A protein surface made largely of β-strands poses an awkward chemical problem. A binder must cover exposed hydrophobic side chains while also satisfying the backbone groups and charges around them, which would otherwise interact with water. The target here, a nuclear transport factor 2 family protein, offers such a surface, bordered by a helix and loops.

Target sequence: MSDTLNDVGSADWQQRRVLALLDECLVPGDVAKLKSLVSGDCRIVFPGFEGRGHAGVDELMSMIEQVFNGCPTKSYDLWIHDRRAVNVHGSLFGRMADGRRMNGTRYTDTFVFDDEGRITDWLVFNDLALLPPA

Starting minibinder, 90 residues: GEVIEGPLIVLLPGQKAIMEVFERDGKLVVRVYQLKDGVQVSPDISSVDESKVDLVGEVDNPRIVRSLIRNAVRRATDPELKRKLEALLR

Structure prediction before any mutation:
């Protein structure tokens, strides 16, 4: 957990929280740390997937392992901040488990926070329909 | 920005990926590779072994390149590599 102020409305705080979740938890597969950053009833929506809370985190990690050949590498191209929410647009680089390549595939992630700084909504769109055939 | 004397190679273990940062025609370019299944590489990687990777692609859009380099700075464990990457962001 960062030593920074728990200022959920701050753009700096929101970016650091998202980067911690993605780069320090999701990518390394640190499930326990990932669970510590989400609320107990966090709504998790990814392409073809919906889950809730800590059980949703377990299901998400399993789905990612089955769908991707390793977590995609992400760029973070545009951040849009609101009082307790942040949306990021960017690009994905990697491969799907079925062999299709993500070479700049567009994505957008939305995170909503509670007053304690835990993520209550984690909504992900990846533009997978435009991937070239394997 | 600073001139790179040779490619910088960044291992991204959780993504099973290697990122190569180099200069071409006066612009920074990032090339992304994915490690083949079951392959292990040393954290001291200094070059890309093509027998161990699959090419994902390359990008030269400055905004995307800068973001990918910033990510690499956060992930780099070698202090010298980290310093070289940081220099590209100045």
């Amino acid at each position: 957990m960062s030593d920074t102020l728990n200022d959920v409305g701050s753009a700096d705080w929101q970016q650091r929280r998202v980067l911690a979740l993605l780069d320090e938890c999701l990518v390394p597969g640190d499930v326990a740390k990932l669970k510590s950053l989400v609320s107990g009833d966090c709504r998790i929506v990814f392409p073809g997937f919906e889950g809730r809370g800590h059980a949703g985190v377990d299901e998400l990690m399993s789905m990612i392992e089955q769908v991707f050949n390793g977590c995609p590498t992400k760029s973070y191209d545009l951040w849009i901040h609101d009082r307790r929410a942040v949306n990021v647009h960017g690009s994905l680089f990697g491969r799907m488990a079925d062999g299709r390549r993500m070479n700049g595939t567009r994505y957008t992630d939305t995170f909503v926070f509670d007053d304690e700084g835990r993520i209550t909504d984690w909504l992900v769109f990846n533009d997978l329909a435009l991937l070239p055939p394997a | 920005g600073e001139v790179i004397e040779g490619p910088l190679i960044v291992l991204l273990p959780g993504q099973k990926a290697i990122m190569e940062v180099f200069e071409r025609d006066g612009k920074l370019v990032v090339r992304v590779y994915q490690l083949k299944d079951g392959v292990q590489v040393s954290p001291d990687i200094s070059s890309v072994d093509e027998s161990k990777v699959d090419l994902v692609g390359e990008v030269d859009n400055p905004r995307i390149v800068r973001s990918l380099i910033r990510n690499a700075v956060r992930r780099a464990t070698d202090p010298e590599l980290k310093r070289k990457l940081e220099a590209l962001l100045r």

Every structure and every effect on binding described here comes from computation, not from experiment. Each mutant is made from the best design so far, called the template, and is compared with it. Target residues are always identified as such; all others belong to the binder.

Mutant 1. Gln15 rests against target Val27 and Cys71, Val56 covers target Phe93 and Gly94, and Ser67 hydrogen-bonds to the backbone of target Tyr76. Is the interaction likely to be reinforced by Q15M, V56T and S67V?

Prediction: No, it is likely to be severely undermined, and no reliable binding arrangement emerges. Valine lacks serine's hydroxyl, while threonine brings one to an aromatic contact; either change could be costly.

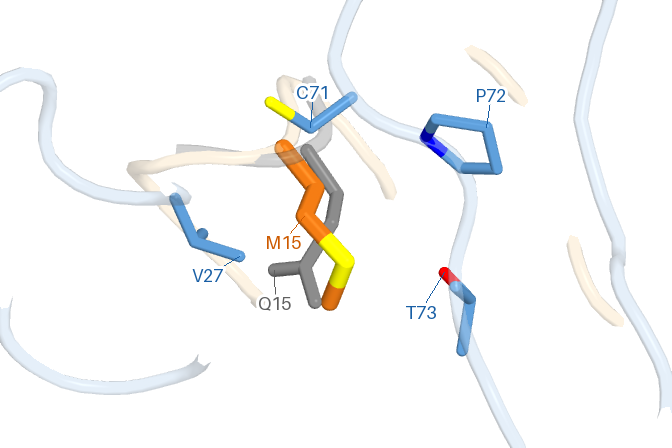
Q15M overlaid on the template's pose near target Val27 and Cys71, with the old side chain gray, the new one orange and target residues blue. The close-ups each come from a single predicted structure, whose polar contacts are dashed; a bond that most other predictions lack is treated as absent in the text.

Mutant 2. Val32 touches target Phe93, Ser67 bonds to the backbone of target Tyr76, and Arg75 grazes target Asp23 and Val27. True or false: the V32L, S67Q, R75N mutant binds less tightly than the template?

Prediction: False; modelled binding is roughly equal, and the template stays. Leu32 keeps the aromatic contact, but Gln67 and Asn71 lose their bonds to the target backbone. New hydrogen bonds from Asn71 and Asn75 to target Asp23, plus a salt bridge from Arg74 to target Glu24, may compensate.

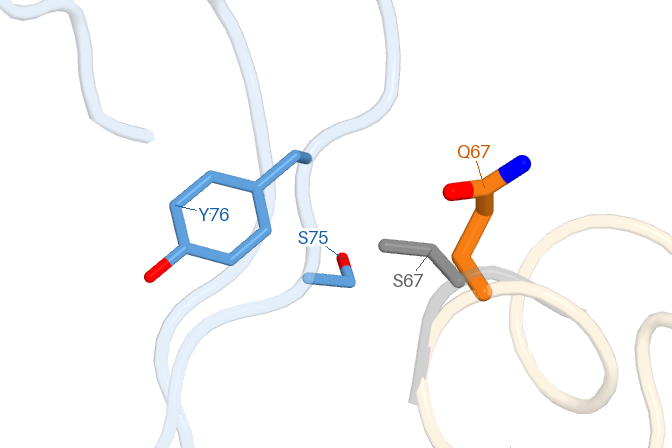
S67Q beside target Ser75 and Tyr76.

Mutant 3. Loop residue Gly14 skims target Val27 and Cys71, Gln34 hydrogen-bonds to target Asn69, and Arg63 lies against target Asp77. How would you describe the impact of G14N, Q34E and R63A on binding?

Prediction: Negative, most likely. Asn14 adds little, Glu34 trades target Asn69 for a salt bridge and backbone bond with target Arg95, and Ala63 loses contact. Removing a positive side chain beside an aspartate may outweigh the gains.

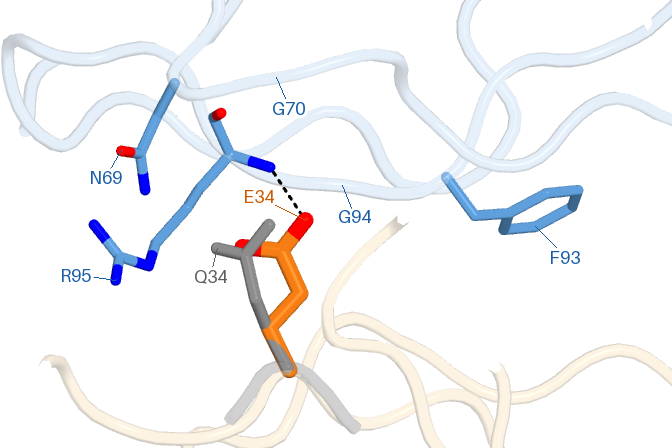
Q34E among target Asn69, Gly94 and Arg95.

Mutant 4. On the binder's strands, Leu12 brushes target Thr73 and Val59 meets target Phe93; on its helix, Arg63 meets target Asp77. Do L12R, V59L and R63L compromise recognition?

Prediction: Yes, recognition is expected to be badly compromised. The complex is too uncertain to assign contacts, although burying a new charge at position 12 and removing one at 63 are plausible costs.

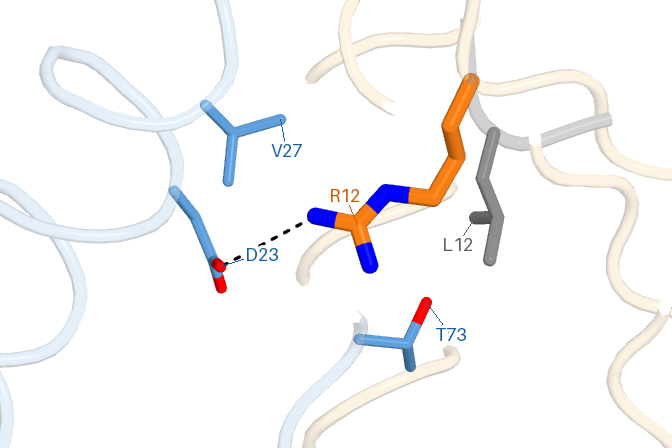
L12R near target Asp23, Val27 and Thr73.

Mutant 5. The Leu55 backbone hydrogen-bonds to target Arg101, while Arg63 and Leu68 sit against target Asp77 and Ser75, respectively. Is binding worse or better with L55F, R63V and L68R?

Prediction: Far worse, as computed, with no convincing docked position. Arginine at 68 may force a long, charged side chain into a space suited to leucine, but the other mutations could share the blame.

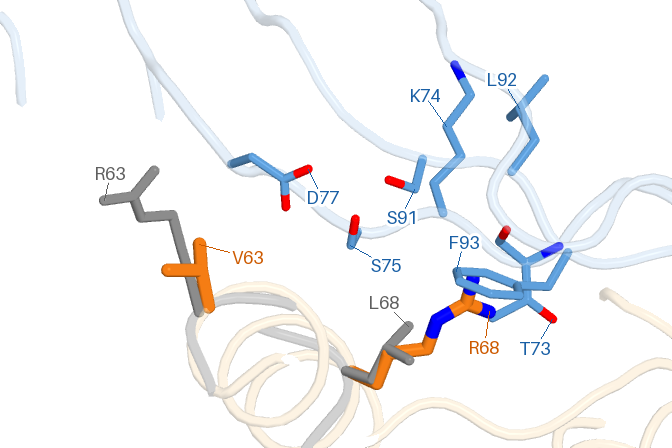
L68R and R63V overlaid on the template's pose near target Ser75, Asp77 and Phe93.

Mutant 6. Ser67 nestles against target Ser75 and the backbone of target Tyr76. Arg74 touches target Leu19 and forms a salt bridge with target Asp23. Any binding penalty from S67Y and R74S?

Prediction: Yes, a large predicted penalty, and the binder's placement becomes uncertain. Tyrosine may be too bulky so near the target strand, and serine cannot replace the salt bridge.

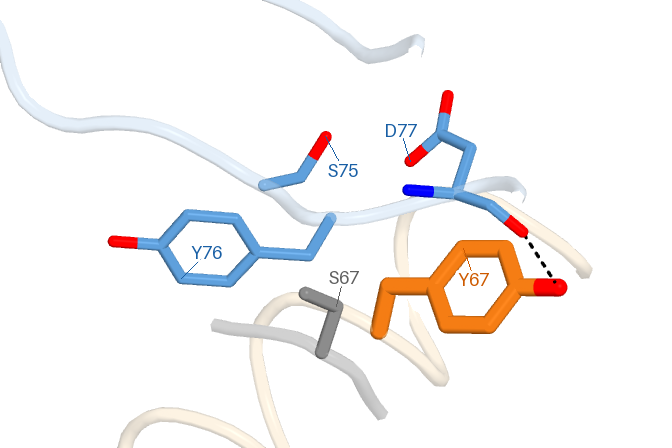
S67Y beside target Ser75, Tyr76 and Asp77.

Mutant 7. Along the helix, Arg63 meets target Asp77, Ile64 meets target Phe93, and Asn71 touches target Tyr76 while bonding to the backbone of target Lys74. Is the interaction likely to be reinforced by R63A, I64V and N71Q?

Prediction: No, likely undermined. Val64 keeps the aromatic contact and Gln71 keeps the hydrogen bond, but the packing of positions 63 and 71 disappears. R63A, shared with mutant 3, is a reasonable suspect.

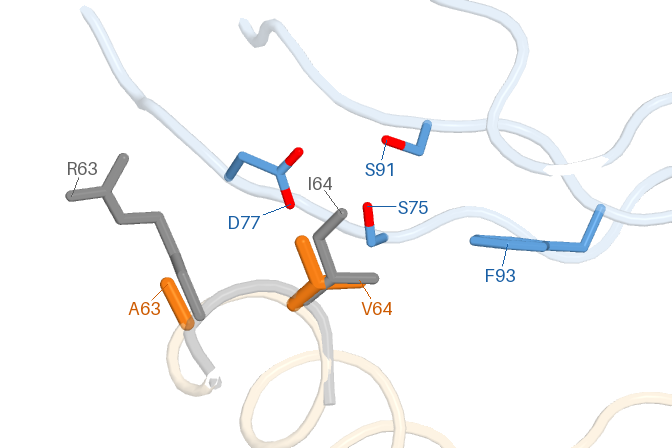
I64V and R63A near target Asp77 and Phe93.

Mutant 8. Asn71 bonds to the backbone of target Lys74, and Arg74 pairs with target Asp23. True or false: the N71I, R74L mutant binds less tightly than the template?

Prediction: True, it is predicted to bind much less tightly, with no dependable model of the complex. Neither hydrophobic side chain can make its predecessor's polar interaction, which may leave this stretch of helix unanchored.

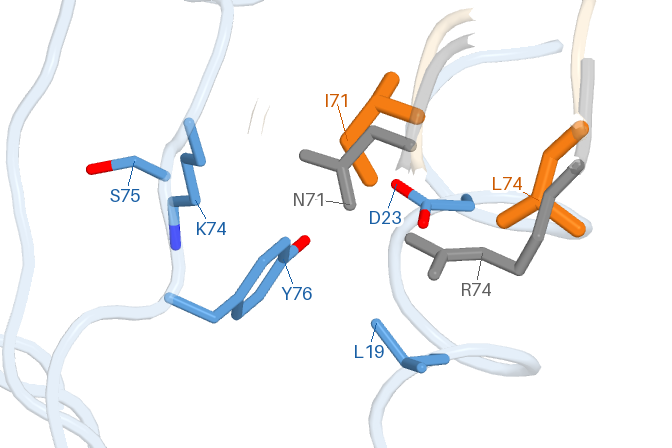
N71I and R74L near target Leu19, Asp23 and Lys74.

Mutant 9. Gly57 and Glu58, on the fourth strand, make only glancing contact with target Asn103. How would you describe the impact of G57I and E58H on binding?

Prediction: Strongly negative, most likely, and no clear binding mode remains. The slight original contacts do not explain this. Glycine may permit a backbone shape or close approach that larger residues disturb.

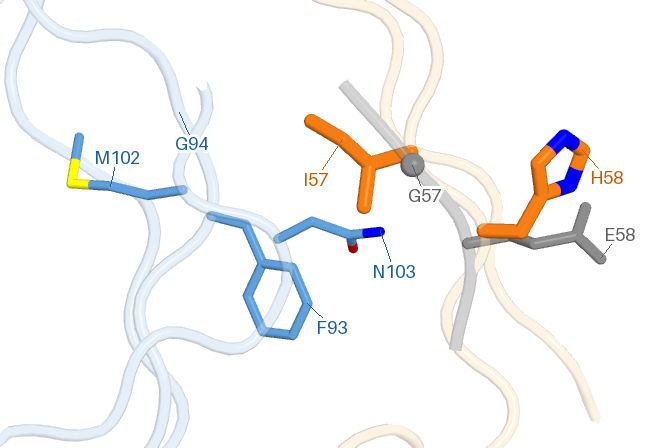
G57I and E58H overlaid on the template's pose near target Phe93 and Asn103.

Mutant 10. Val56 covers target Phe93 and Gly94, Gly57 lies near target Asn103, and Leu68 touches target Ser75. Do V56Q, G57N and L68N compromise recognition?

Prediction: Yes, modelled recognition suffers severely, and the binder cannot be placed with confidence. Replacing two hydrophobic side chains with amides probably makes this face harder to bury, and losing the glycine may add to the cost.

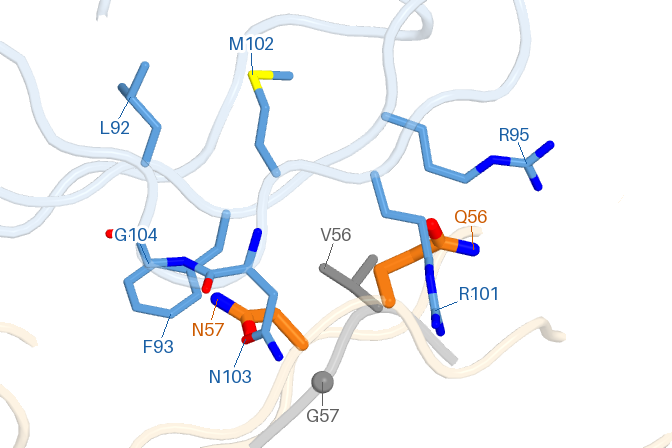
V56Q and G57N overlaid on the template's pose near target Phe93, Arg101 and Asn103.

Mutant 11. Ile64 leans on target Phe93, while Asn71 touches target Tyr76 and bonds to the backbone of target Lys74. Is binding worse or better with I64T and N71L?

Prediction: Better, as computed, and both mutations enter the template. Thr64 still touches target Phe93 and adds a hydrogen bond to target Asp77. Leu71 makes only faint contact, but Ser67 now also packs against target Tyr76, and Arg75 bonds to the backbone of target Asp23. Threonine's methyl and hydroxyl seem well suited to a spot between a ring and a carboxylate, though neither mutation is tested alone.

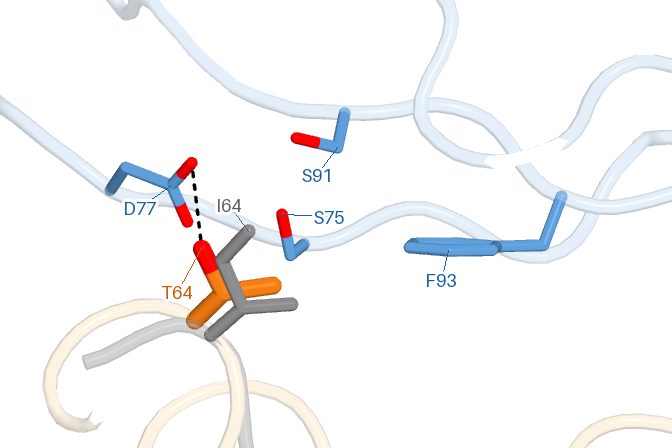
I64T among target Ser75, Asp77 and Phe93.

Mutant 12. In the new template, Lys16 hydrogen-bonds to target Asn69, while Gly57 and Glu58 skim target Asn103. Any binding penalty from K16I, G57S and E58S?

Prediction: Yes, a heavy penalty is expected. Ile16 lies against target Asn69 and Gly70 without that bond, Ser58 makes no lasting contact, and Gln34 shifts its bond from the backbone of target Arg95 to target Asn69. Yet Ser57 reaches target Phe93 and bonds to target Asn103, so contacts alone explain the size of the loss poorly.

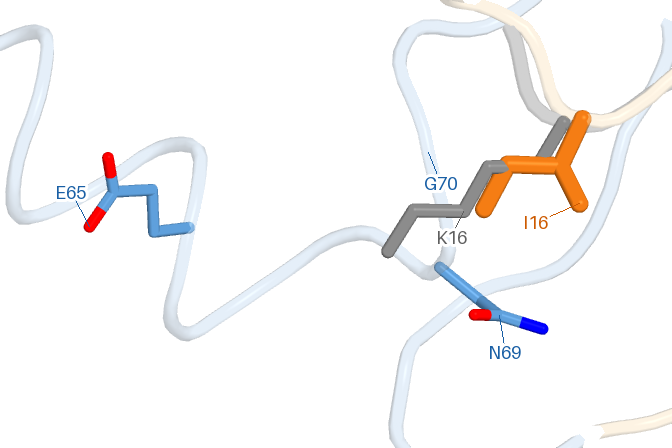
K16I near target Glu65, Asn69 and Gly70.

Mutant 13. Gln15 touches target Val27, Cys71 and Thr73, Ala17 grazes target Thr73, and Ser67 bonds to the backbone of target Tyr76. Is the interaction likely to be reinforced by Q15Y, A17Y and S67I?

Prediction: No, it is likely to be greatly undermined, leaving no trustworthy pose. Two new rings may crowd the interface, and isoleucine offers no hydroxyl to the target strand.

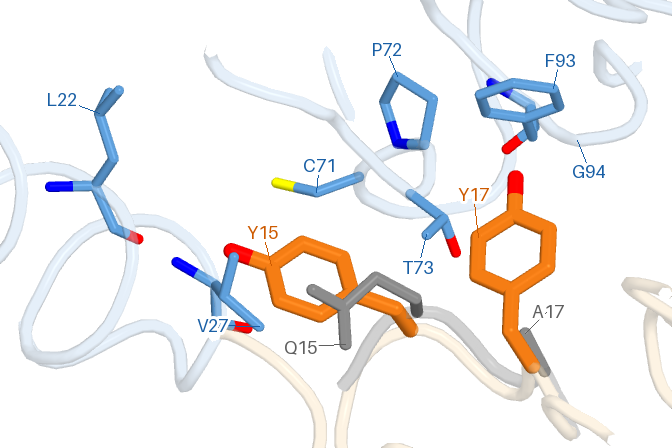
Q15Y and A17Y overlaid on the template's pose near target Val27, Cys71 and Thr73.

Mutant 14. Asp54 forms a salt bridge with target Arg95, and Val56 fits against target Phe93, Gly94 and Arg101. True or false: the D54E, V56G mutant binds less tightly than the template?

Prediction: True, its computed binding is weaker. Glu54 pairs with both target Arg95 and Arg101, but Gly56 loses the valine's contacts. An extra salt bridge apparently cannot repay the lost hydrophobic packing.

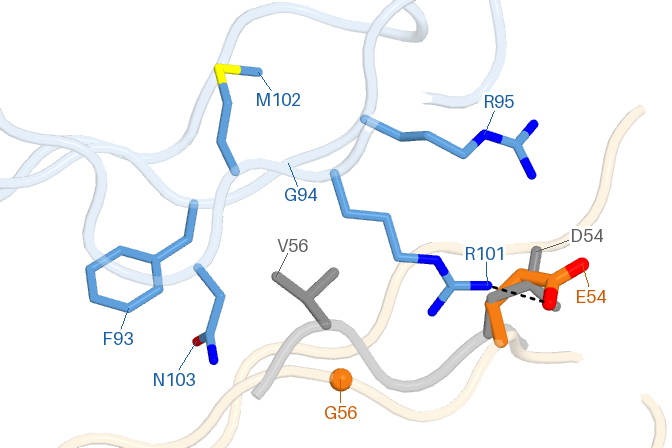
V56G and D54E near target Phe93, Arg95 and Arg101.

Mutant 15. Gly14 brushes target Val27 and Cys71, Gln34 bonds to the backbone of target Arg95, and the Leu55 backbone bonds to target Arg101. How would you describe the impact of G14D, Q34W and L55W on binding?

Prediction: Very negative, most likely. Both tryptophans reach the target, but both hydrogen bonds vanish and Asp14 finds no steady partner. Val32 and Val56 also lose target Phe93, suggesting that the large rings displace existing packing.

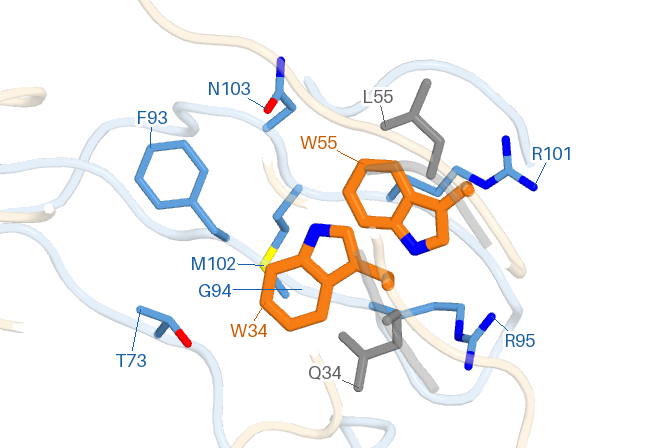
Q34W and L55W near target Phe93, Gly94 and Arg101.

Mutant 16. Ile9 has no lasting target contact, Gly14 lightly touches target Val27 and Cys71, and Val59 rests on target Phe93. Do I9N, G14D and V59T compromise recognition?

Prediction: No, predicted recognition improves, and all three join the template. Asp14 lies against target Val27 and Pro28, Thr59 keeps the aromatic contact, and Asn9 remains unengaged. The Glu58 backbone gains a bond to target Asn103, although some contacts go, including the bond from Gln34 to target Arg95. A closer fit of loop and strand may explain the gain, but mutant 15 shows that G14D does not guarantee one.

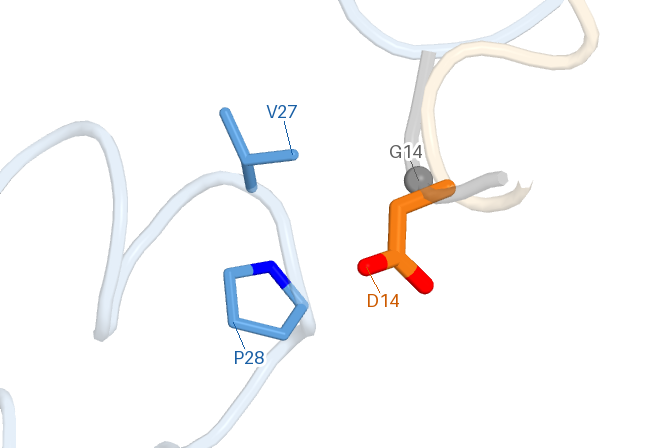
G14D beside target Val27 and Pro28.

Mutant 17. Ile4 makes no steady target contact, Met19 grazes target Thr73, and Gln34 now bonds to the backbone of target Asn69 while touching target Arg95. Is binding worse or better with I4L, M19V and Q34E?

Prediction: Modelled binding is better, and all three are carried forward. Leu4 and Val19 engage the target no more than their predecessors. Glu34 meets target Gly94 and bonds to the backbone of target Arg95, while Val32 gains target Thr73 and Val56 gains target Arg101. Glutamate plausibly suits this basic region; its poorer showing in mutant 3 may reflect different companion mutations or the earlier template.

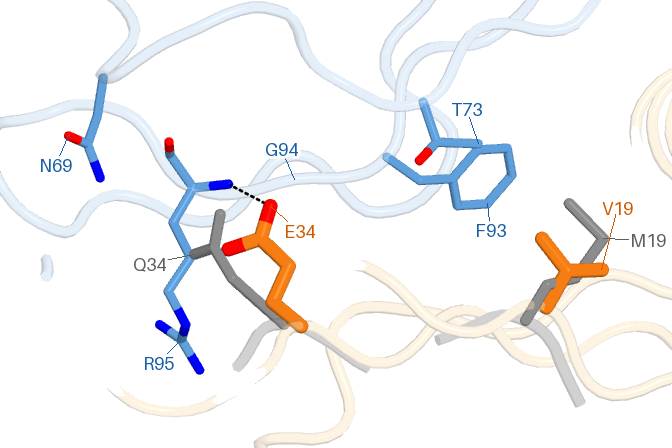
Q34E and M19V near target Thr73, Gly94 and Arg95.

Mutant 18. Glu34 and Arg75 bond to the backbones of target Arg95 and Asp23, respectively, and Arg63 touches target Asp77. Any binding penalty from E34Q, R63H and R75L?

Prediction: Yes, a steep computed penalty, with no well-defined complex. Earlier templates tolerate Gln34, so losing two arginines near target aspartates seems the likelier cause.

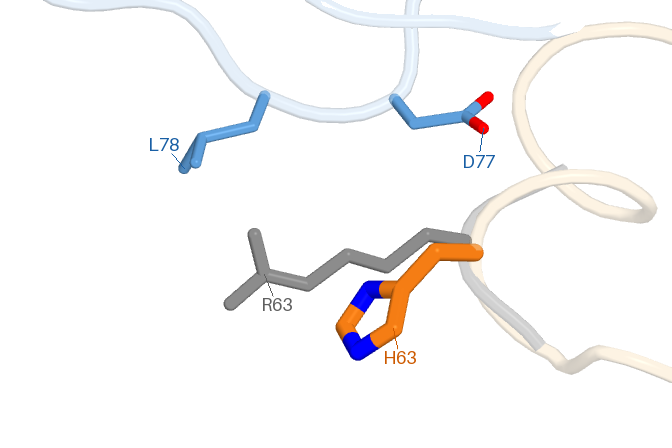
R63H overlaid on the template's pose beside target Asp77 and Leu78.

Mutant 19. Arg63 again lies against target Asp77, and Arg75 bonds to the backbone of target Asp23. Is the interaction likely to be reinforced by R63D and R75L?

Prediction: No, it is likely to be sharply undermined. Asp63 hardly reaches target Asp77, Leu75 disengages, and Leu12 and Glu34 each lose an interaction, although Asp54 regains its salt bridge with target Arg95. Repulsion between Asp63 and target Asp77 may compound the loss of the Arg75 bond.

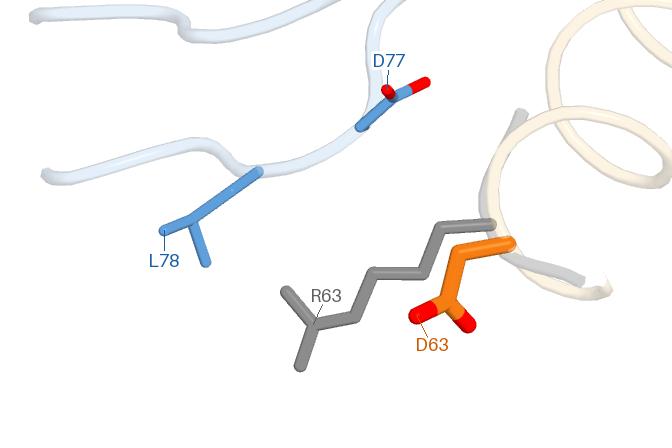
R63D beside target Asp77 and Leu78.

The best design overall is mutant 17, carrying I4L, I9N, G14D, M19V, Q34E, V59T, I64T and N71L. It is predicted to bind far better than the starting design, through a confidently modelled interface.

Final sequence: GEVLEGPLNVLLPDQKAIVEVFERDGKLVVRVYELKDGVQVSPDISSVDESKVDLVGETDNPRTVRSLIRLAVRRATDPELKRKLEALLR

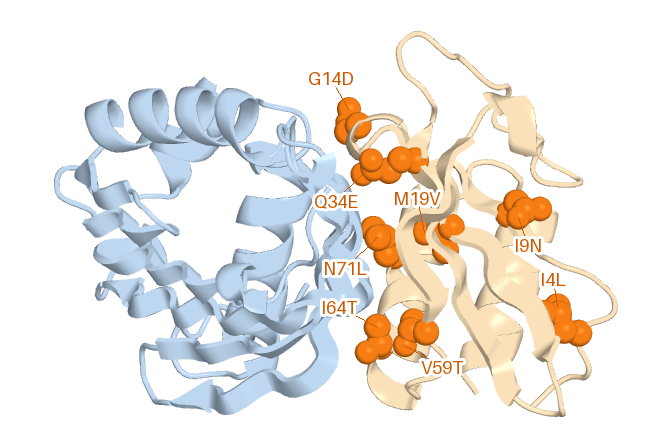
The final complex, with the target pale blue, the binder pale orange and side chains that differ from the start as orange spheres.

The predictions favor compact side chains around target Phe93: hydrophobic Val32, Val56 and Leu68, together with Thr59 and Thr64, the latter also bonding to target Asp77. Around this centre, they favor polar links to the target backbone, from Ser67 to target Tyr76 and from Glu34 to target Arg95. Leu12 covers target Thr73, the Asp14 and Gln15 loop meets target Val27, and the Glu58 backbone bonds to target Asn103. On the helix, Arg63 suits target Asp77, while Arg74 and Arg75 suit target Asp23. Glutamine at 67 and asparagine at 75 are tolerated in one mutant, without benefit.

Because the mutations come in groups, preferences at single positions remain inferences. With that caution, the predictions argue against replacing Arg63, Arg74 or Gly57, shrinking Val56, or making position 56 or 68 polar. They also disfavor hydrophobic or aromatic residues at 67, leucine at 75, and large rings at 34 or 55.